The target is a putative pre-16S rRNA nuclease from bacteria.

Target sequence: MRRIIGIDFGLSKVGVAISDPSGIISMPLEVIRYKEQKDLVKSLKKIALEKNVKTLVIGYPLNMNYKENNMTEIIDKFKIIMEKNDFEIYLEDERLSSEYAKKIMRQQNIKTGKNKEMVDVLAASIILQTYLDRKK

Starting nanobody, numbered sequentially like the target: QVQLVESGGGLVQAGGTLKLSCAASGSTYPFYRMAWYRQAPGKQRELVASIFLDIMIYYADSVKGRFTISKDNAENTLYLRMNSLKPEDTAVYYCKAELLGPGGYEDYWGQGTQVTVSS

Computed backbone of the complex, before any changes:
Amino acid sequence: MRRIIGIDFGLSKVGVAISDPSGIISMPLEVIRYKEQKDLVKSLKKIALEKNVKTLVIGYPLNMNYKENNMTEIIDKFKIIMEKNDFEIYLEDERLSSEYAKKIMRQQNIKTGKNKEMVDVLAASIILQTYLDRKK
Amino acid sequence: QVQLVESGGGLVQAGGTLKLSCAASGSTYPFYRMAWYRQAPGKQRELVASIFLDIMIYYADSVKGRFTISKDNAENTLYLRMNSLKPEDTAVYYCKAELLGPGGYEDYWGQGTQVTVSS
Repeated sequence: MRRIIGIDFGLSKVGVAISDPSGIISMPLEVIRYKEQKDLVKSLKKIALEKNVKTLVIGYPLNMNYKENNMTEIIDKFKIIMEKNDFEIYLEDERLSSEYAKKIMRQQNIKTGKNKEMVDVLAASIILQTYLDRKK
Repeated sequence: QVQLVESGGGLVQAGGTLKLSCAASGSTYPFYRMAWYRQAPGKQRELVASIFLDIMIYYADSVKGRFTISKDNAENTLYLRMNSLKPEDTAVYYCKAELLGPGGYEDYWGQGTQVTVSS
């Protein structure tokens, strides 16, 4: 089964997760730091080639206040760019589940030398796992 | 360093119950996922149940409604309660744990515990 990448999108960094070969569980992969979107696209294309990935699942931070849609507009534009680069893109609603999981990770005192990046990668893994669980 | 030790396997009649335990030791970091896998004779190892960040639980279709996975974070111990056991559940059951250490992502496997269900 072709692997799937999950993305916790951010303006200066992106958390990346990948599905296991059976497509059942998500695995944390890495954090990509970037200044320009073109560099992010280049990094994602490299990972996707190495891991034989065609599908990206991007967290979509919906809320009840329409004025906070700036991130969703940025993600919508990013989706178009990635589709032009031959990716299949799915958006996963991450409203409460992603924020809840981030809160739990902090409360469980997950203290590593690079705690913040590891939290971001686990957030990407949560997004991907939610997609994988819903699809089956 | 990190060690996972399974216990609680054995021989049981069809319809019976077993509770497996997986005691984890040697880790200074919490496990973000723990899981049970099983391997029957002549078959590939398969995922049975998984807990991710204490909130995302997975069960294989073949065990849904009969098996319950749980974790005791204070004891660093994973459990699998297996009810209504069938001969098809006969396998070696393995514990797997994943953590985020100083060098990144690590996973560990236990030695396995045999479960045999007789008709």

All structures and binding outcomes here are computed, not measured.

Are Tyr29→Phe, Leu53→Val and Ile55→Arg likely to strengthen binding? Yes, likely, and this variant becomes the working design. Position 29, in CDR1, shifts from target Thr112 to Ile110, a suitably greasy partner for phenylalanine. In CDR2, Val53 retains target Ile126. Arg55 keeps target Tyr100 but loses Ile104 and sits near the like-charged Lys103, so the contacts only partly explain the gain.

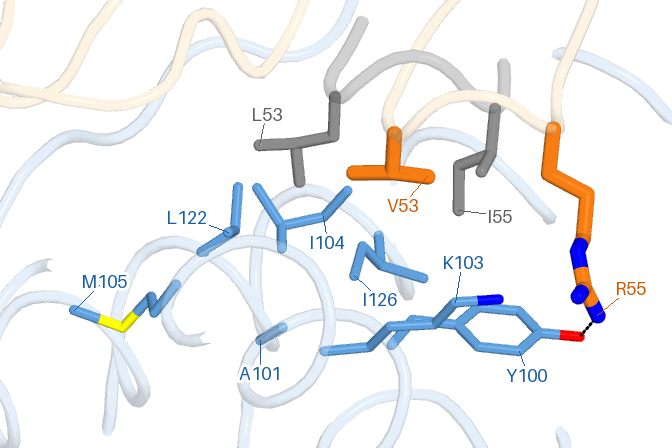
Leu53→Val and Ile55→Arg near target Tyr100, Lys103, Ile104 and Ile126, with old side chains gray, new ones orange and target residues blue. The close-ups each come from a single predicted structure, whose polar contacts are dashed; the text counts only contacts that most of the models share.

How do Phe29→Tyr, Pro30→Leu and Tyr58→Ile look for binding? Poor; predicted binding deteriorates. Leu30 extends proline's reach to target Ile104, Met105 and Met118, and the binder gains a backbone hydrogen bond to target Gln108. But Tyr29 only grazes target Ile110, and Ile58 keeps Ile24 while losing Lys136. Those losses may outweigh the gains.

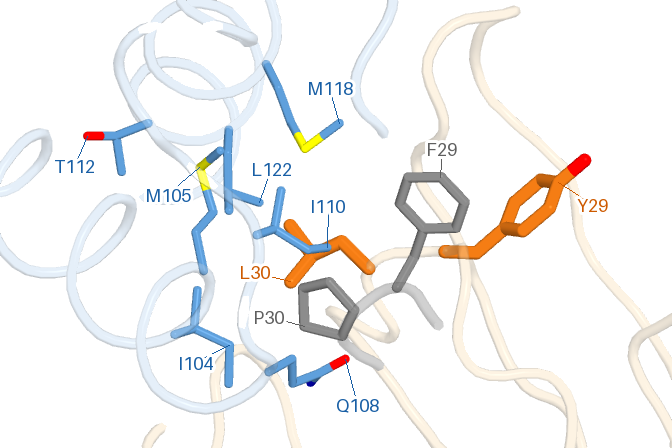
Pro30→Leu and Phe29→Tyr beside target Ile104, Met105, Gln108 and Ile110.

Do Thr28→Glu, Phe29→Trp and Gly101→Leu raise, lower or preserve binding? They are predicted to lower it. Trp29 adds target Met118 to its Ile110 contact, while Leu101, in CDR3, merely brushes Met118, as glycine did. Glu28 loses threonine's faint contact with target Gln108. Nothing here clearly accounts for the decline.

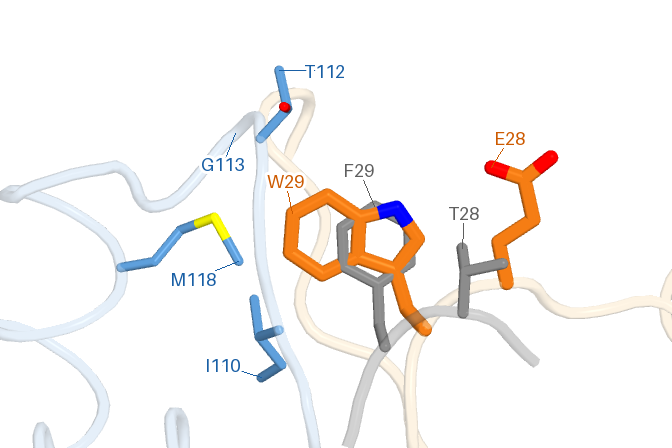
Phe29→Trp and Thr28→Glu with target Ile110, Thr112 and Met118.

Weaker or stronger: the binder with Phe29→Gly, Arg33→Leu and Val53→Leu? Much weaker in the prediction, with no reliable placement on the target. Glycine removes the ring that lay against target Ile110. Leu33 cannot supply arginine's hydrogen bond to target Gln129, and Leu53 adds bulk beside Ile126. Any of these could contribute.

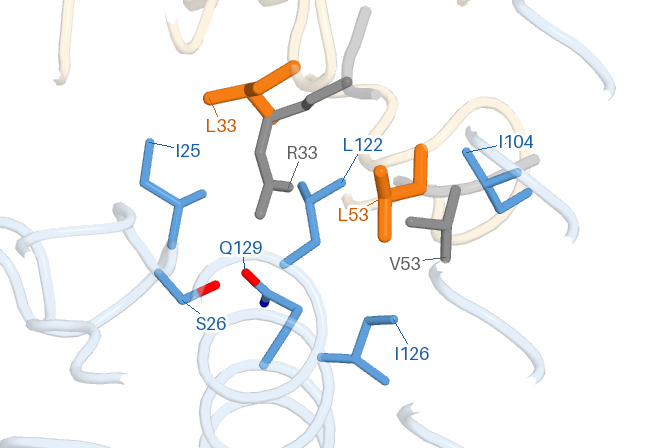
Val53→Leu and Arg33→Leu with target Ile25, Ile126 and Gln129.

Does the variant with Pro30→Leu, Arg55→Tyr and Pro102→Ser show enhanced affinity over the working design? No, its computed affinity is diminished. Leu30 contacts target Gln107 and makes a backbone hydrogen bond to Gln108, but gives up Ile110. Tyr55 still rests on target Tyr100, and Ser102 loses proline's light touch on Met118. Removing the like charge near target Lys103 is not enough to rescue this combination.

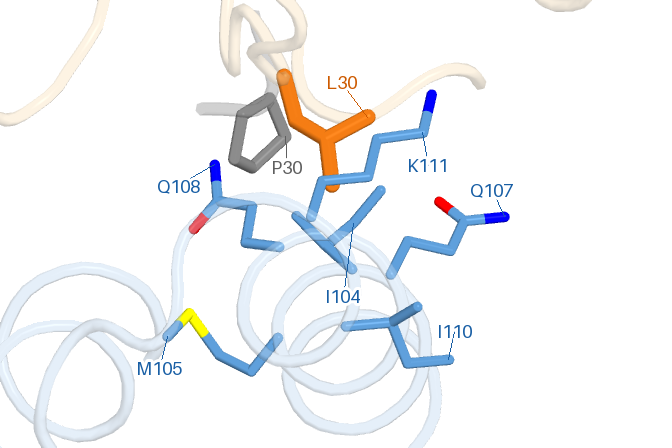
Pro30→Leu near target Gln107, Gln108 and Ile110.

Are Met56→Leu, Glu98→Arg and Tyr105→Val likely to strengthen binding? No, they probably weaken it greatly, and the modelled arrangement becomes uncertain. The binder's flexible Met56 lay against target Gln129 and Thr130, and its Tyr105 covered target Met27 and Pro28. Shorter, branched side chains may fit these surfaces poorly. Arg98 also reverses a charge near target Ile25.

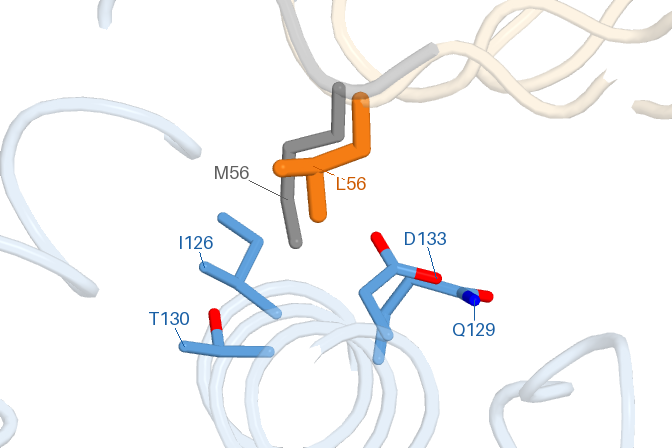
Met56→Leu with target Ile126, Gln129, Thr130 and Asp133.

How do Pro30→Met, Arg55→Leu and Leu100→Lys look for binding? Very poor; predicted binding falls sharply, leaving no trustworthy pose. The binder's Leu100 sat against target Pro28 and Met118, a nonpolar patch where a charge could be costly. The changes beside target Ile110 and Tyr100, at positions 30 and 55, may share the blame.

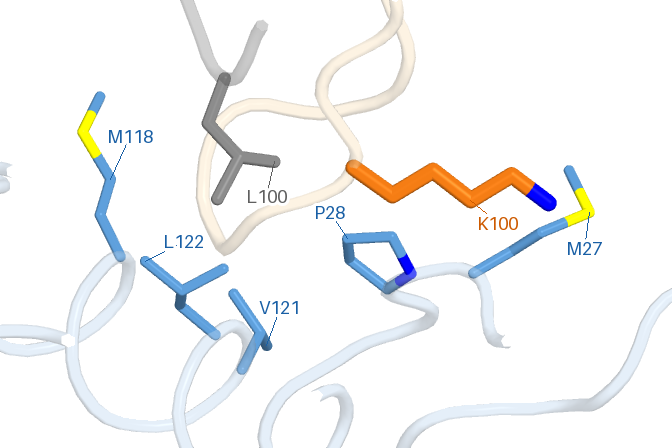
Leu100→Lys near target Pro28, Met118 and Val121, with the variant laid onto the earlier design's pose.

Do Val53→Tyr, Met56→Tyr and Tyr58→Phe raise, lower or preserve binding? They lower it greatly in the model, which cannot settle where the binder sits. Bulky rings replace the side chains that met target Ile126, Gln129 and Thr130, possibly crowding that helix. Position 58, previously against target Ile24 and Lys136, also loses its hydroxyl.

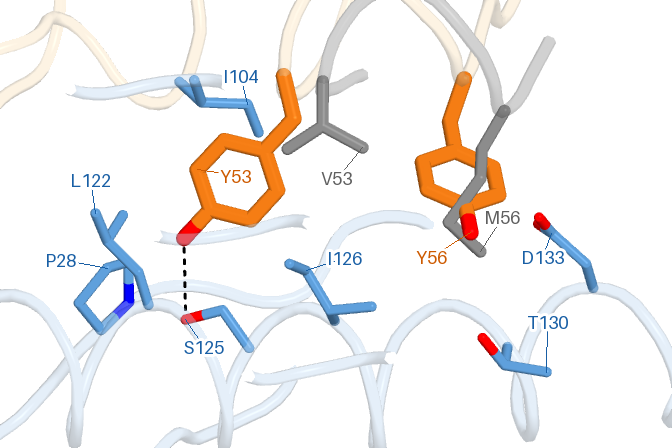
Val53→Tyr and Met56→Tyr with target Ile126, Thr130 and Asp133.

Weaker or stronger: the binder with Phe52→His, Leu100→Phe and Pro102→Ile? Far weaker, the prediction says, with the complex's geometry in doubt. Phe52 spanned target Leu122, Ser125, Ile126 and Gln129, and a smaller, more polar histidine may cover them less well. The other replacements add bulk near target Pro28 and Met118.

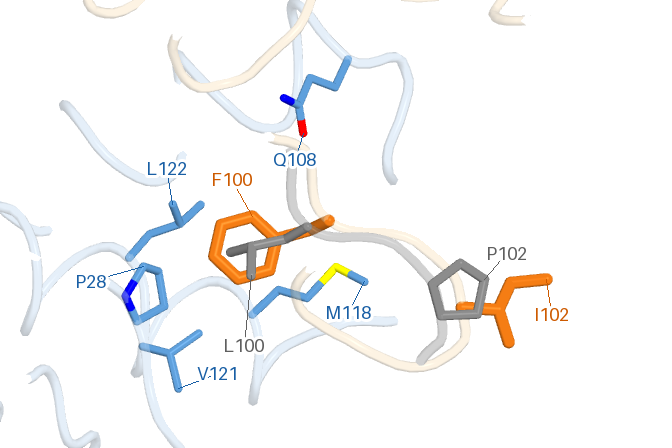
Leu100→Phe and Pro102→Ile with target Pro28, Met118 and Val121.

Does the variant with Thr28→Ile, Pro30→Phe and Leu99→Gln show enhanced affinity? Yes, predicted affinity is enhanced, and this is the new working design. Phe30 keeps target Gln108 and Ile110 while reaching the hydrophobic Ile104, Met105 and Leu122. The binder's Leu100 also picks up target Val121. Neither Ile28 nor Gln99 makes a lasting contact, so the ring is the likeliest contributor, though it is not tested alone.

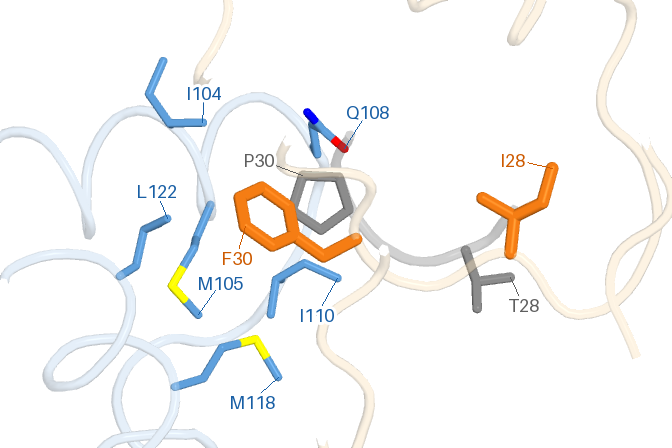
Pro30→Phe and Thr28→Ile with target Ile104, Met105, Ile110 and Leu122.

Are Phe31→Asn, Val53→Leu and Asp54→Ser likely to strengthen binding? No, they probably weaken it severely. Position 31 loses its backbone hydrogen bond to target Gln108. Leu53 still meets target Ile104, Leu122 and Ile126, but loses both the packing and the backbone hydrogen bond that valine had with Tyr100. Ser54 only skims target Gln108, losing aspartate's slight contact with Ile104. The lost backbone bonds suggest both loops sit less well.

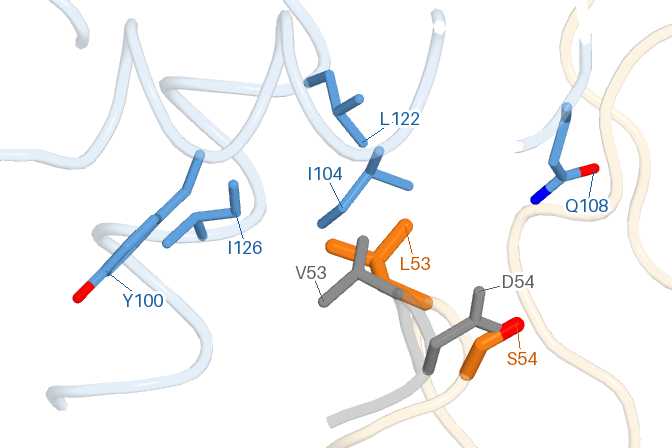
Val53→Leu and Asp54→Ser with target Tyr100, Ile104, Gln108 and Ile126.

How do Phe30→Leu, Arg55→Ser and Leu100→Ile look for binding? Very poor; computed binding drops steeply and no dependable complex emerges. Leucine offers less surface to the patch around target Met105, serine is probably too short to cover target Tyr100, and isoleucine moves the branch point facing target Pro28, Met118 and Val121.

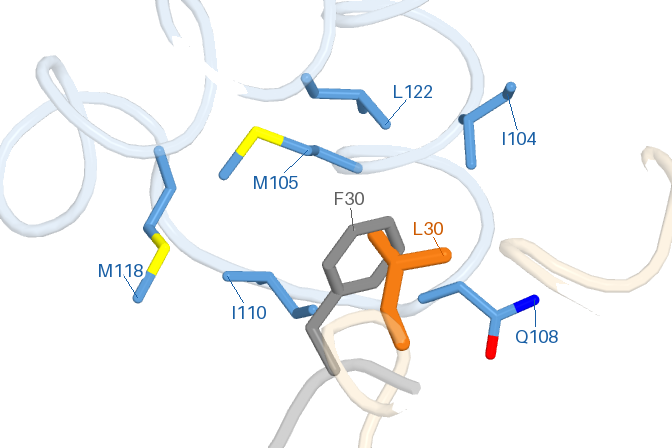
Phe30→Leu among target Ile104, Met105, Ile110 and Leu122.

Do Phe29→Leu, Arg33→Lys and Arg55→Tyr raise, lower or preserve binding? They are expected to lower it greatly, and the binder's position is unresolved. Arg33 lay against target Ile25 and hydrogen-bonded to both Gln129 and the Ser26 backbone. Lysine keeps the charge but may not bridge those partners. The ring against target Ile110 and Met118 also goes, and the side chain facing target Tyr100 changes.

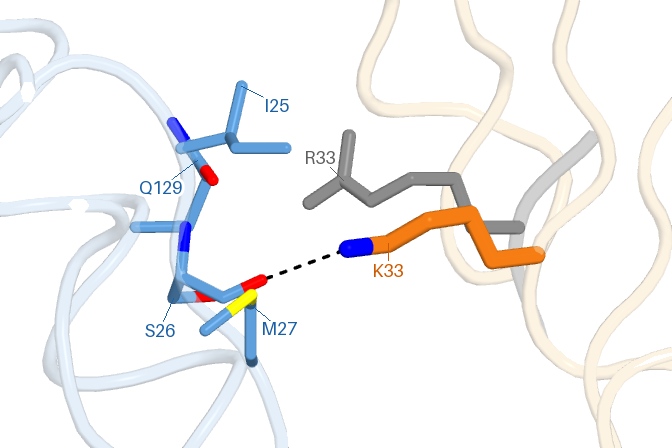
Arg33→Lys with target Ile25, Ser26 and Gln129.

Weaker or stronger: the binder with Ile28→Thr, Phe30→Pro and Arg55→Ile? Weaker, by prediction. All restore starting residues. Position 28 stays clear of the target and position 55 stays on target Tyr100, but Pro30 retains only Gln108, abandoning phenylalanine's hydrophobic partners. That supports the inference that the ring matters.

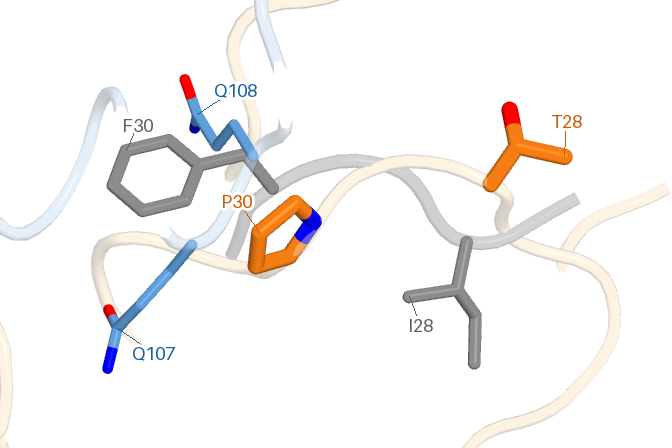
Phe30→Pro and Ile28→Thr near target Gln107 and Gln108, with the old binder laid onto the new pose.

Does the variant with Phe31→Leu, Tyr32→Gly and Gly101→Ser show enhanced affinity? Yes, modelled affinity is enhanced, and these replacements are kept. Leu31 preserves the backbone hydrogen bond to target Gln108, Ser101 still only grazes target Met118, and the binder's Pro102 now settles against that methionine. Gly32 gives up tyrosine's contacts with target Pro28 and Leu122. Glycine might let the loop relax, but the contacts do not explain the gain.

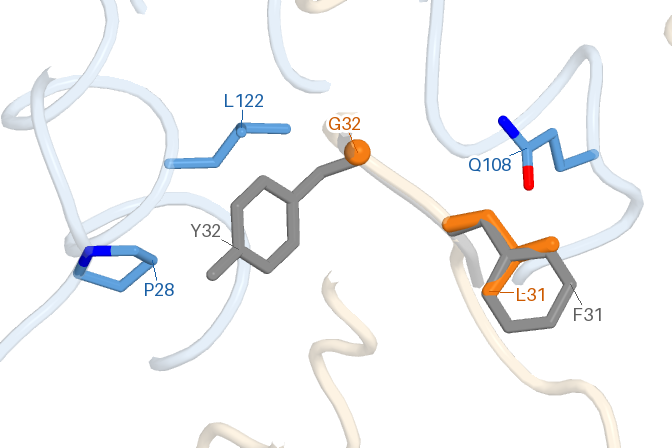
Tyr32→Gly and Phe31→Leu with target Pro28, Gln108 and Leu122.

This variant is the best overall, with a confidently modelled interface and far better predicted binding than the start.

Final sequence: QVQLVESGGGLVQAGGTLKLSCAASGSIFFLGRMAWYRQAPGKQRELVASIFVDRMIYYADSVKGRFTISKDNAENTLYLRMNSLKPEDTAVYYCKAEQLSPGGYEDYWGQGTQVTVSS

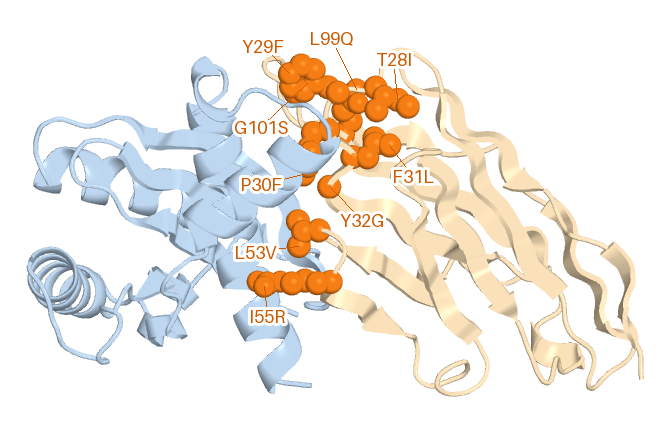
The final complex, target pale blue and binder pale orange, with side chains that differ from the start as orange spheres.

The predictions favor a binder that covers this target's hydrophobic helical surface with well-fitted side chains. In CDR1, that means phenylalanines at 29 and 30 against target Ile104, Met105, Ile110, Met118 and Leu122, with Arg33 bridging target Ser26 and Gln129. In CDR2, they favor aromatic Phe52, compact Val53 and flexible Met56 along the target helix from Leu122 to Thr130, with Arg55 on target Tyr100 and Tyr58 on Ile24. In CDR3, Leu100 and Tyr105 meet target Pro28, and Pro102 meets Met118. Backbone hydrogen bonds from positions 31 and 53 to target Gln108 and Tyr100 look worth preserving, while the ring at 32 appears dispensable.

The predictions disfavor variants that enlarge Val53, remove the rings at 29 or 30, or replace Arg33, Phe52, Met56 or Leu100, even conservatively. Because replacements always came in groups, each of these preferences remains an inference.